Biochemist: The target is a coiled coil domain-containing protein from Gammaproteobacteria: MDKKQAYQDKMDARLKEWDAKLAELEARAARAEAEQKLAYYEQLESLREKQKSARQQLEALRDASEDAWEEITDGMERAWDDLSLAIKNASQRFK

The starting antibody Fv, numbered sequentially along each of its heavy (HC) and light (LC) chains, is: VH: EVQLVESGGGLVQPGGSLRLSCAASGFTFSDYDMTWVRQAPGKGLEWVSVILDDGVAGYADSVKGRFTISRHNSKNTLFLQMNSLRAEDTAVYYCARIDDEPSLGVWGQGTTVTVSS VL: DIQMTQSPSSLSASVGDRVTITCRASQSVYNYLNWYQQKPGKAPKLLIFAASNLQTGAPSRFSGSGSGTDFTLTISSLQPEDFATYYCQQNFATPHWTFGQGTKLEIK

Predicted complex (target, then binder):
């Protein structure tokens, strides 16, 4: 099995999971009281930027040499962990 | 009663390793994210690492690559494996429970790590 | 990282005094700001969360205020047990939470 394709499939699945979590957080932010809404939308914007960065790195993996592979996948795993931590923080804050 | 009790601190030479433990009681450990915070002698508080209830971990830049946070939910225990220790890692290490509105509502009493030649 | 700067670094006060400690963030943290109290040889204790909410069990003489970059912890009438070091901590930036350097409150 091509390990590039297997990793890309794994990360595509993770990105779909992120989409669902972000959609749920957006729904909570839309229902928030005015004083909290700005803070929630700023956190959502940050989460969207992290997701966009991860998608860009995943596209770069398709053209990467084997020499670059480990560096790119290490960066993507760090981005996944960072986003998971950020989503958990928003979930604990967004009511 | 909710309690956190750290252990495993001690004196170690630079480059050495230590494993800290944090025993939790009085609450459902597997439901909570957990963190380590340290305090160098005479200094302020510094966040070290966090682990979510599902095992996702984060680290301060100063310890990334050298420290590993982990948890054993069935034993109600949080761990911090510290490798390649440096003099600047000398501190009291606290474990803490992360409550909602992310805040550190429950702290242990700390365990002291001294890194010295 | 978001820098948290406390003022003053230390102060002396008498029992019964009103004390104000400030915390400034290098960028907006909205209301994602906690205050902790630490007595010598003891672990920190959560006092205020989300800028202004008193933690269960904390004395009502403590209050927090502010949002954005400027925050204040106020003790309305100092008691002997309030002599301690106080830390602010932002929890807006994930995962890197940062603490202020601390404010030591001493008996005059």
């Amino acid at each position: 099995m091509d390990k590039k394709q297997a990793y890309q499939d794994k990360m595509d699945a993770r990105l779909k999971e992120w989409d669902a979590k972000l959609a749920e957080l957006e729904a909570r932010a839309a229902r928030a009281e005015a004083e909290q809404k700005l803070a929630y939308y700023e956190q959502l914007e940050s989460l969207r930027e992290k997701q966009k960065s991860a998608r860009q790195q995943l596209e770069a993996l398709r053209d990467a040499s084997e020499d670059a592979w480990e560096e790119i996948t290490d960066g993507m795993e760090r981005a996944w962990d960072d986003l998971s931590l950020a989503i958990k923080n928003a979930s604990q804050r967004f009511k | 009663e909710v309690q956190l009790v750290e252990s495993g601190g001690g004196l170690v030479q630079p480059g050495g390793s230590l494993r800290l433990s944090c025993a939790a009681s009085g609450f459902t450990f597997s439901d909570y994210d957990m963190t380590w915070v340290r305090q160098a002698p005479g200094k302020g508080l510094e966040w070290v690492s966090v682990i979510l209830d599902d095992g996702v971990a984060g680290y301060a830049d100063s310890v990334k690559g050298r420290f590993t946070i982990s948890r054993h939910n069935s034993k109600n225990t949080l761990f911090l494996q510290m490798n390649s220790l440096r003099a600047e890692d000398t501190a009291v290490y606290y474990c803490a429970r992360i409550d909602d509105e992310p805040s550190l509502g429950v702290w242990g009493q700390g365990t002291t790590v001294t890194v010295s030649s | 990282d978001i820098q948290m700067t406390q003022s003053p670094s230390s102060l002396s006060a008498s029992v019964g005094d009103r004390v104000t400690i400030t915390c400034r963030a290098s960028q907006s943290v909205y209301n994602y700001l906690n205050w902790y109290q630490q007595k010598p040889g003891k672990a920190p204790k959560l006092l205020i969360f989300a800028a202004s909410n008193l933690q269960t069990g904390a004395p009502s003489r403590f209050s927090g205020s502010g949002s954005g970059t400027d925050f204040t912890l106020t003790i309305s009438s100092l008691q002997p047990e309030d002599f301690a070091t106080y830390y602010c901590q932002q929890n807006f930036a994930t995962p890197h939470w940062t603490f202020g350097q601390g404010t030591k409150l001493e008996i005059k």

Structural biologist: All structures and binding effects here are computational predictions, with no experimental measurements behind them.

Biochemist: Is the LC Y30R variant predicted to bind more strongly or more weakly?

Structural biologist: More weakly. This puts a flexible cation in place of an aromatic ring in CDR-L1. Neither version docks convincingly, so no contact explains the drop, and the parent sequence stays.

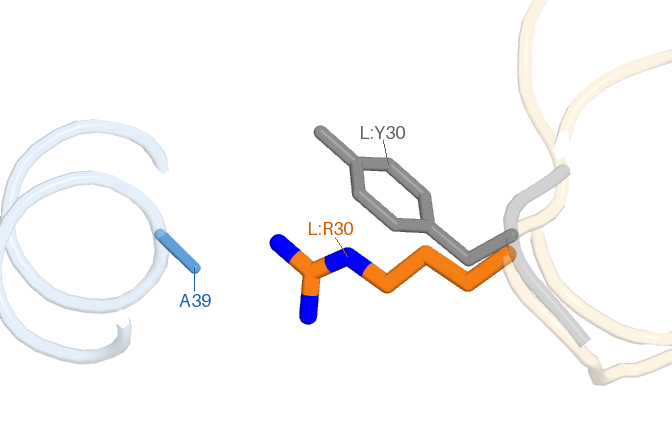
LC Y30R near target A39, with the old binder overlaid on the new pose, the old side chain gray, the new one orange and the target blue. Throughout, dashed lines are the polar contacts of just the one model drawn; the text goes by what most predictions agree on, which may be fewer bonds.

Biochemist: Is LC Y32Q expected to harm or help the complex?

Structural biologist: Harm it. Glutamine offers hydrogen bonding but gives up the ring at this CDR-L1 position. The binding mode remains uncertain, so the cause does too.

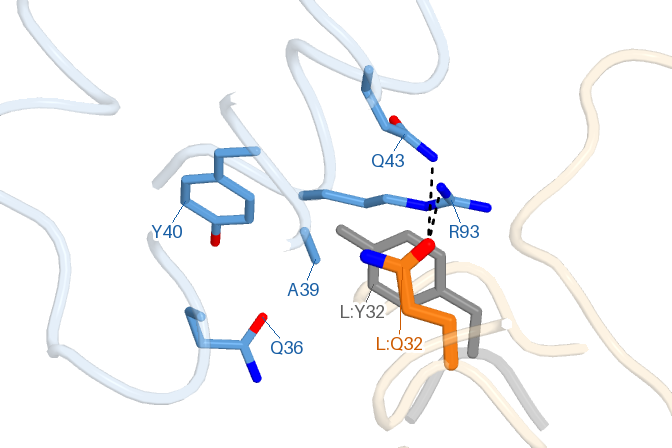
LC Y32Q with target Q36, A39, Y40, Q43 and R93.

Biochemist: Does LC Y32H weaken the modelled interaction?

Structural biologist: Yes. Histidine keeps a ring, though a smaller, more polar one, and again there is no trustworthy placement to interpret.

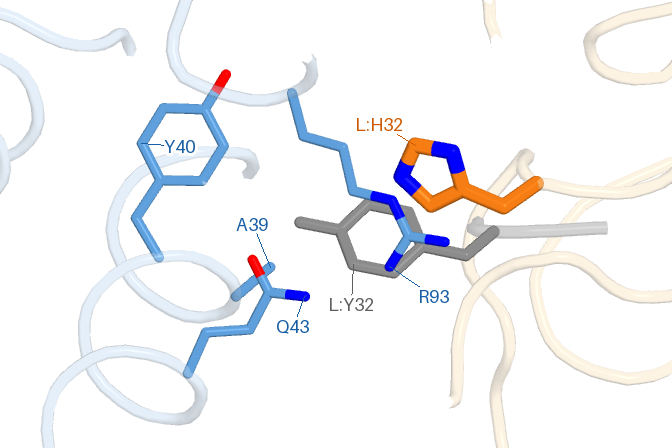
LC Y32H with target A39, Y40, Q43 and R93.

Biochemist: Does LC N31E hurt or help predicted binding?

Structural biologist: It hurts. CDR-L1 gains a longer, negatively charged side chain, but with the docking unresolved I cannot assign it a partner.

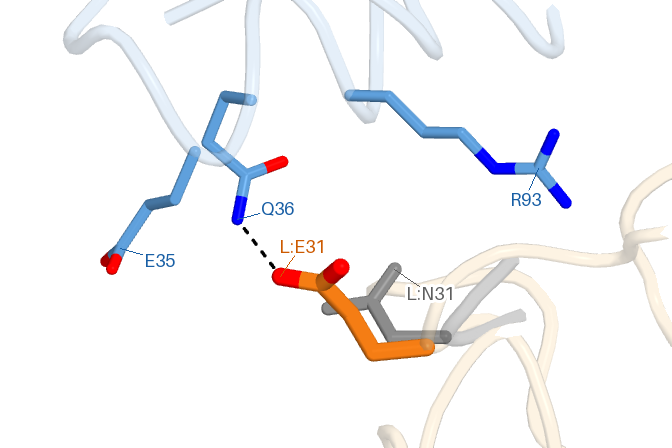
LC N31E with target E35, Q36 and R93.

Biochemist: Is computed binding stronger or weaker with HC P102L/HC L104P/LC N91S?

Structural biologist: Weaker. These substitutions relocate a proline within CDR-H3 and shorten a CDR-L3 side chain. No reliable complex emerges and their effects cannot be separated, so the starting design remains the parent sequence.

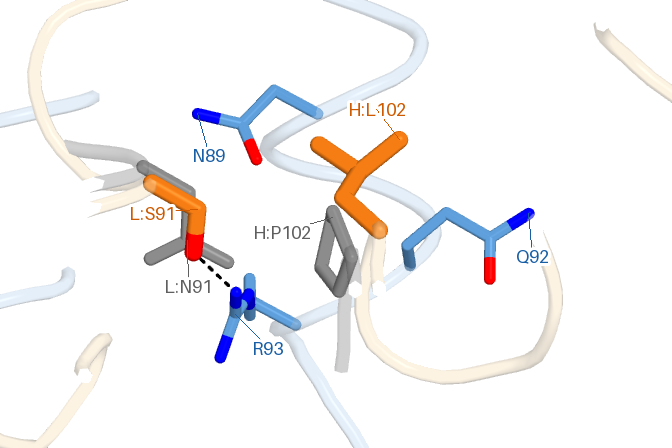
HC P102L and LC N91S with target N89, Q92 and R93.

Biochemist: Is LC Y32W harmful or helpful in the predictions?

Structural biologist: Very helpful. Where tyrosine gives no settled binding mode, tryptophan gives a defined one, nestling against target Y40, Q43, R93 and F94. Its broad indole probably bridges these distant stretches of the target sequence, offering a surface suited to aromatic neighbours and arginine that the smaller residues cannot match. This becomes the parent sequence.

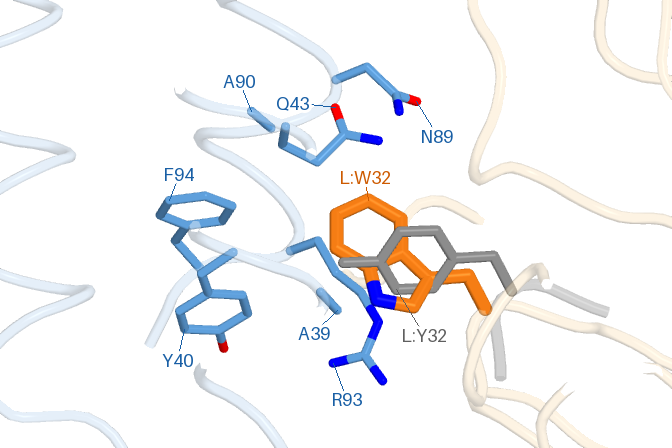
LC Y32W with target A39, Y40, Q43, N89, A90, R93 and F94.

Biochemist: Does HC A57G/LC N31W/LC F92Y weaken the predicted interaction?

Structural biologist: Yes, greatly. LC W31 trades asparagine's hydrogen bond to target R93 for packing on target Q36, A39 and Y40. In CDR-L3, LC Y92 keeps contact with target Q43 but loses phenylalanine's contacts with target A39 and E42, and its backbone hydrogen bond shifts from target Q43 to R93. HC 57, in CDR-H2, stays peripheral.

New contacts appear elsewhere, but HC E101 loses its salt bridge to target R93 and its backbone bond to target Q92. The interface seems to rearrange unfavorably, though no single substitution can be blamed.

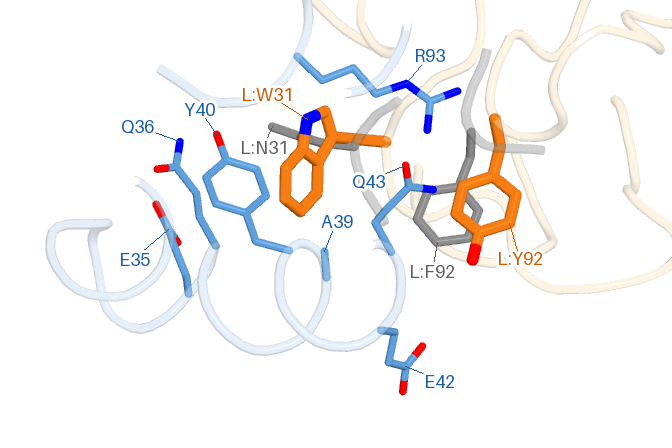
LC F92Y and LC N31W with target E35, Q36, A39, Y40, E42, Q43 and R93.

Biochemist: Should HC P102T hurt or help binding, according to the modelling?

Structural biologist: Hurt. This CDR-H3 proline lies against target N89, Q92 and R93, while threonine keeps only N89, adding a hydrogen bond to it. Meanwhile, hydrogen bonds from the HC E101 backbone to target Q92 and from LC W97 to target N89 disappear. Proline's rigidity may hold the loop in shape.

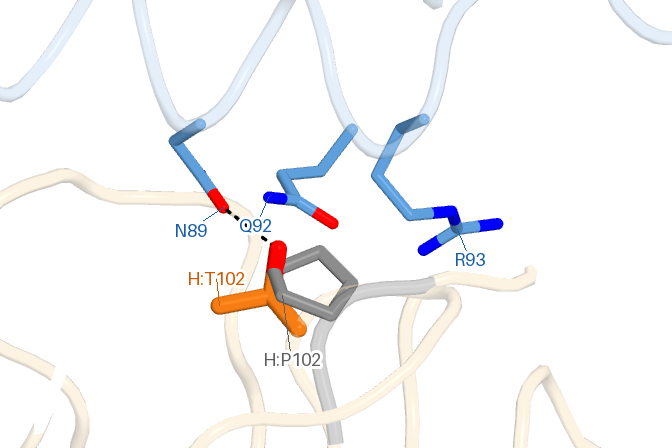
HC P102T with target N89, Q92 and R93.

Biochemist: Does HC G58I give stronger or weaker predicted binding?

Structural biologist: Neither; it is about equal. Glycine in CDR-H2 just grazes target L85, whereas isoleucine rests on target D81 and L85. HC V50 and LC T94 also gain contact with that leucine, but HC V56 loses it, so the packing may simply be redistributed. The parent sequence keeps glycine.

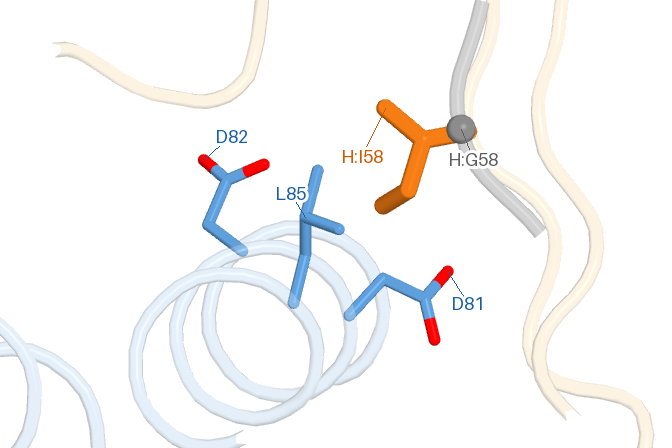
HC G58I with target D81, D82 and L85.

Biochemist: Is LC W32T predicted to be harmful or helpful?

Structural biologist: Severely harmful. The indole's packing against target Y40, Q43, R93 and F94 is gone, and the binder no longer has a dependable position. That supports a role for tryptophan as an anchor too large for threonine to replace.

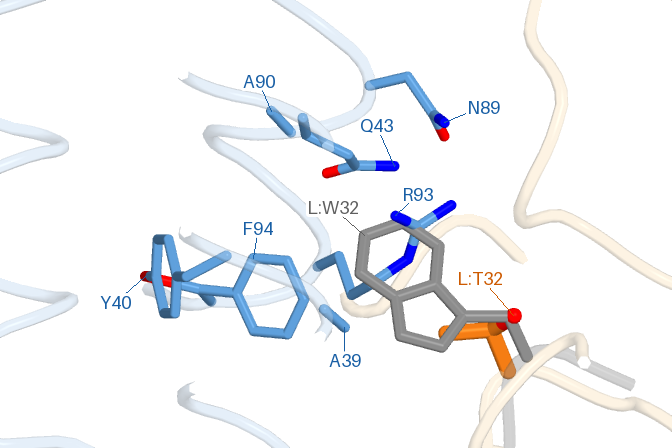
LC W32T with target A39, Y40, Q43, N89, A90, R93 and F94.

Biochemist: Does HC D100Y weaken the computed interaction?

Structural biologist: Yes, sharply. Both residues only skim target Q92, and LC W97 loses its hydrogen bond to target N89. Those contacts hardly explain so large a drop. Aspartate might support the CDR-H3 conformation, and it stays.

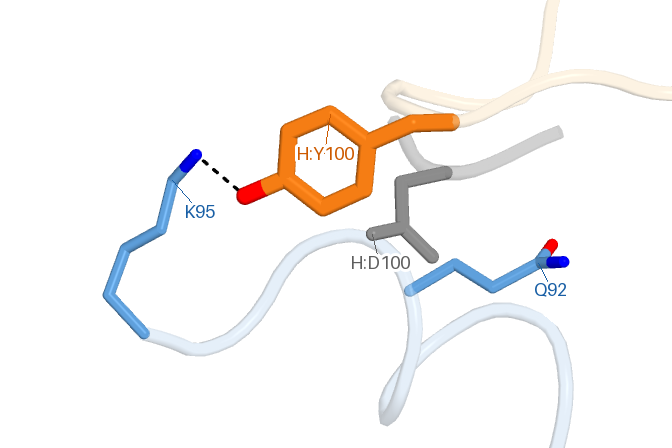
HC D100Y with target Q92 and K95.

Biochemist: Does LC F92W hurt or help modelled binding?

Structural biologist: It helps. Like phenylalanine, tryptophan sits against target A39, E42 and Q43, with a backbone hydrogen bond to Q43. Since the partners are unchanged, I infer that the larger ring covers the same helical surface more fully. LC W92 joins the parent sequence.

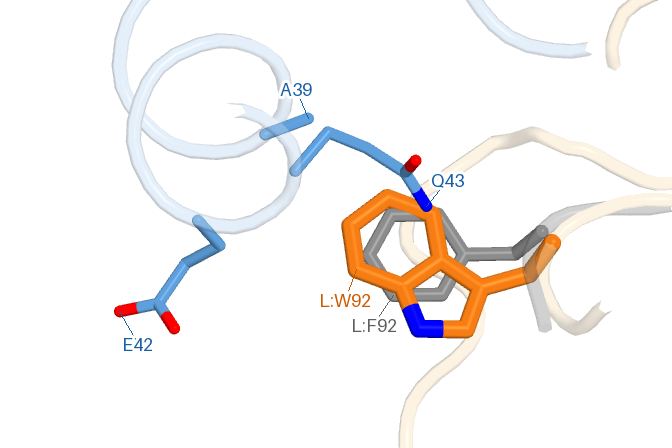
LC F92W with target A39, E42 and Q43.

Biochemist: Is HC V56I/HC P102G/LC W92Y expected to bind more strongly or more weakly?

Structural biologist: Much more weakly. HC I56 keeps valine's contacts with target D81, S84 and L85, but HC G102 gives up proline's packing on target N89 and Q92. LC Y92 hydrogen-bonds to target E42, loses target A39, and redirects its backbone bond from target Q43 to N89.

HC E101 also loses its bonds to target Q92 and R93, and LC W32 leaves target Y40. This resembles the earlier variant containing LC Y92, but neither isolates the tyrosine, and glycine could loosen CDR-H3.

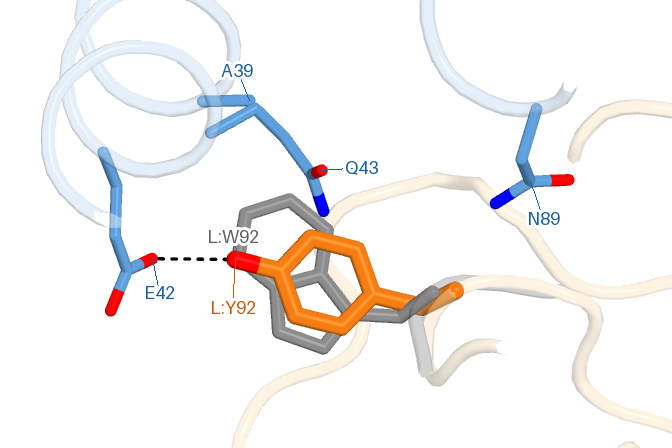
LC W92Y with target A39, E42, Q43 and N89.

Biochemist: Is HC L52S/HC A57K/LC N31D harmful or helpful to the modelled complex?

Structural biologist: Helpful. At LC 31, the hydrogen bond to target R93 becomes a salt bridge. In CDR-H2, HC S52 gives up most of leucine's contact with target L85 and K88, while HC 57 remains marginal. Elsewhere, HC P102 gains contact with target R93, LC P95 meets target D82, and LC T94 hydrogen-bonds to target N89.

The charge pairing is a plausible contributor, but it is not isolated, and LC N31E scores worse in a background lacking LC W32, so an acid there is no guarantee. All three substitutions enter the parent sequence.

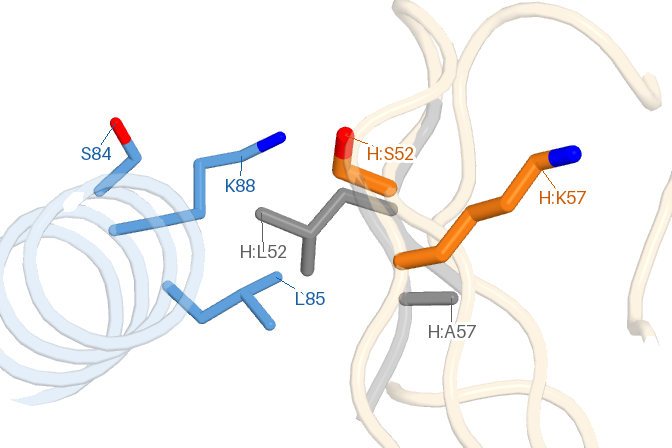
HC L52S and HC A57K with target S84, L85 and K88.

Biochemist: Does HC E101Y weaken the predicted interaction?

Structural biologist: No, it is essentially unaffected. The backbone hydrogen bond to target Q92 survives. Glutamate's salt bridge to target R93 gives way to ring packing on target R93 and K95, and HC D100 forms a salt bridge with that lysine. These gains may offset the loss. The parent sequence retains glutamate.

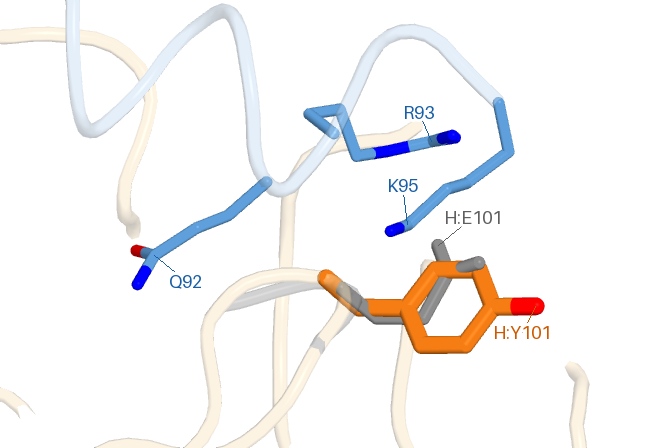
HC E101Y with target Q92, R93 and K95.

Biochemist: Does LC P95H hurt or help computed binding?

Structural biologist: It hurts. Histidine keeps proline's contacts with target D82 and L85 and adds a hydrogen bond to D82, while HC P102 loses touch with target R93. The local contacts do not explain the decline; perhaps CDR-L3 needs proline's constraint.

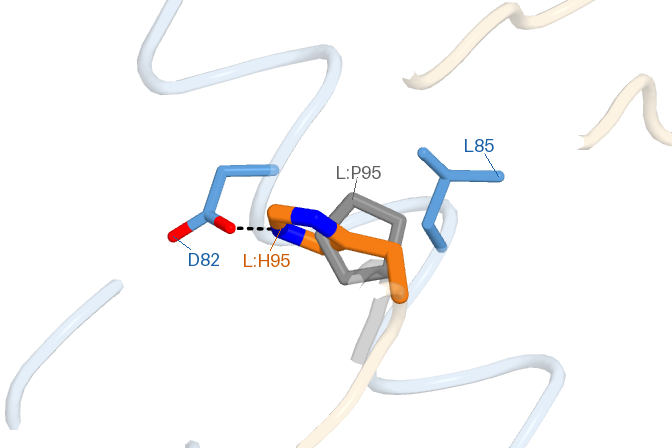
LC P95H with target D82 and L85.

Biochemist: Is predicted binding stronger or weaker for HC V50M?

Structural biologist: About equal. Both hydrophobic side chains reach from CDR-H2 to target L85, and LC Y30 loses a hydrogen bond to target E42. The extra length brings no apparent benefit, so valine stays.

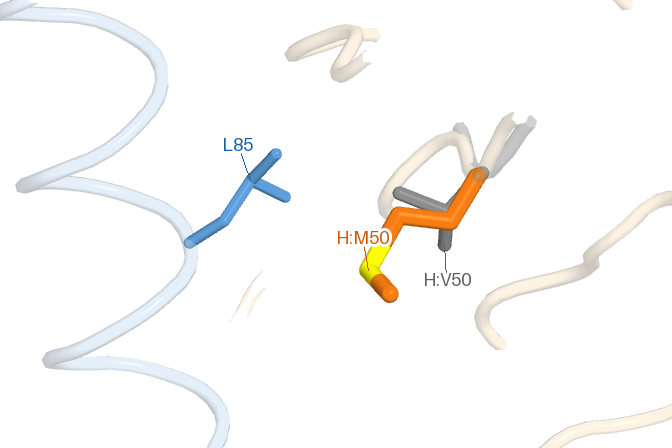
HC V50M with target L85.

Biochemist: Which design comes out best overall?

Structural biologist: The one carrying HC L52S/HC A57K/LC N31D/LC Y32W/LC F92W, with a confidently modelled interface and far better predicted binding than the start: VH: EVQLVESGGGLVQPGGSLRLSCAASGFTFSDYDMTWVRQAPGKGLEWVSVISDDGVKGYADSVKGRFTISRHNSKNTLFLQMNSLRAEDTAVYYCARIDDEPSLGVWGQGTTVTVSS VL: DIQMTQSPSSLSASVGDRVTITCRASQSVYDWLNWYQQKPGKAPKLLIFAASNLQTGAPSRFSGSGSGTDFTLTISSLQPEDFATYYCQQNWATPHWTFGQGTKLEIK

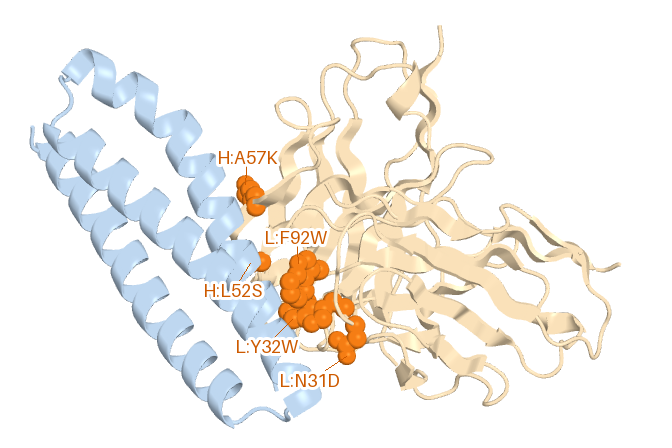
The final complex, with the target pale blue, the binder pale orange and side chains that differ from the start as orange spheres.

Biochemist: What does this target want from a binder?

Structural biologist: The predictions favor large aromatics on its helical surface. Tryptophan at LC 32 matters most, spanning target Y40, Q43, R93 and F94. Tryptophan at LC 92 covers target A39, E42 and Q43, with LC Y30 alongside on target L38, A39 and E42.

Acidic residues meet the target's positive charges: LC D31 and HC E101 pair with target R93, and HC D33 and HC D53 with target K88. HC 101 also accepts tyrosine, which preserves the backbone bond to target Q92. Modest side chains at HC V50, HC V56, LC T94 and LC P95 surround target L85, while LC T94 and the LC N91 backbone hydrogen-bond to target N89.

The predictions argue against smaller residues at LC 32, tyrosine at HC 100 and, less certainly, tyrosine at LC 92. Extra bulk at HC 50 or HC 58 gains nothing. They also favor keeping the prolines at HC 102 and LC 95, where polar replacements fare worse despite making new hydrogen bonds.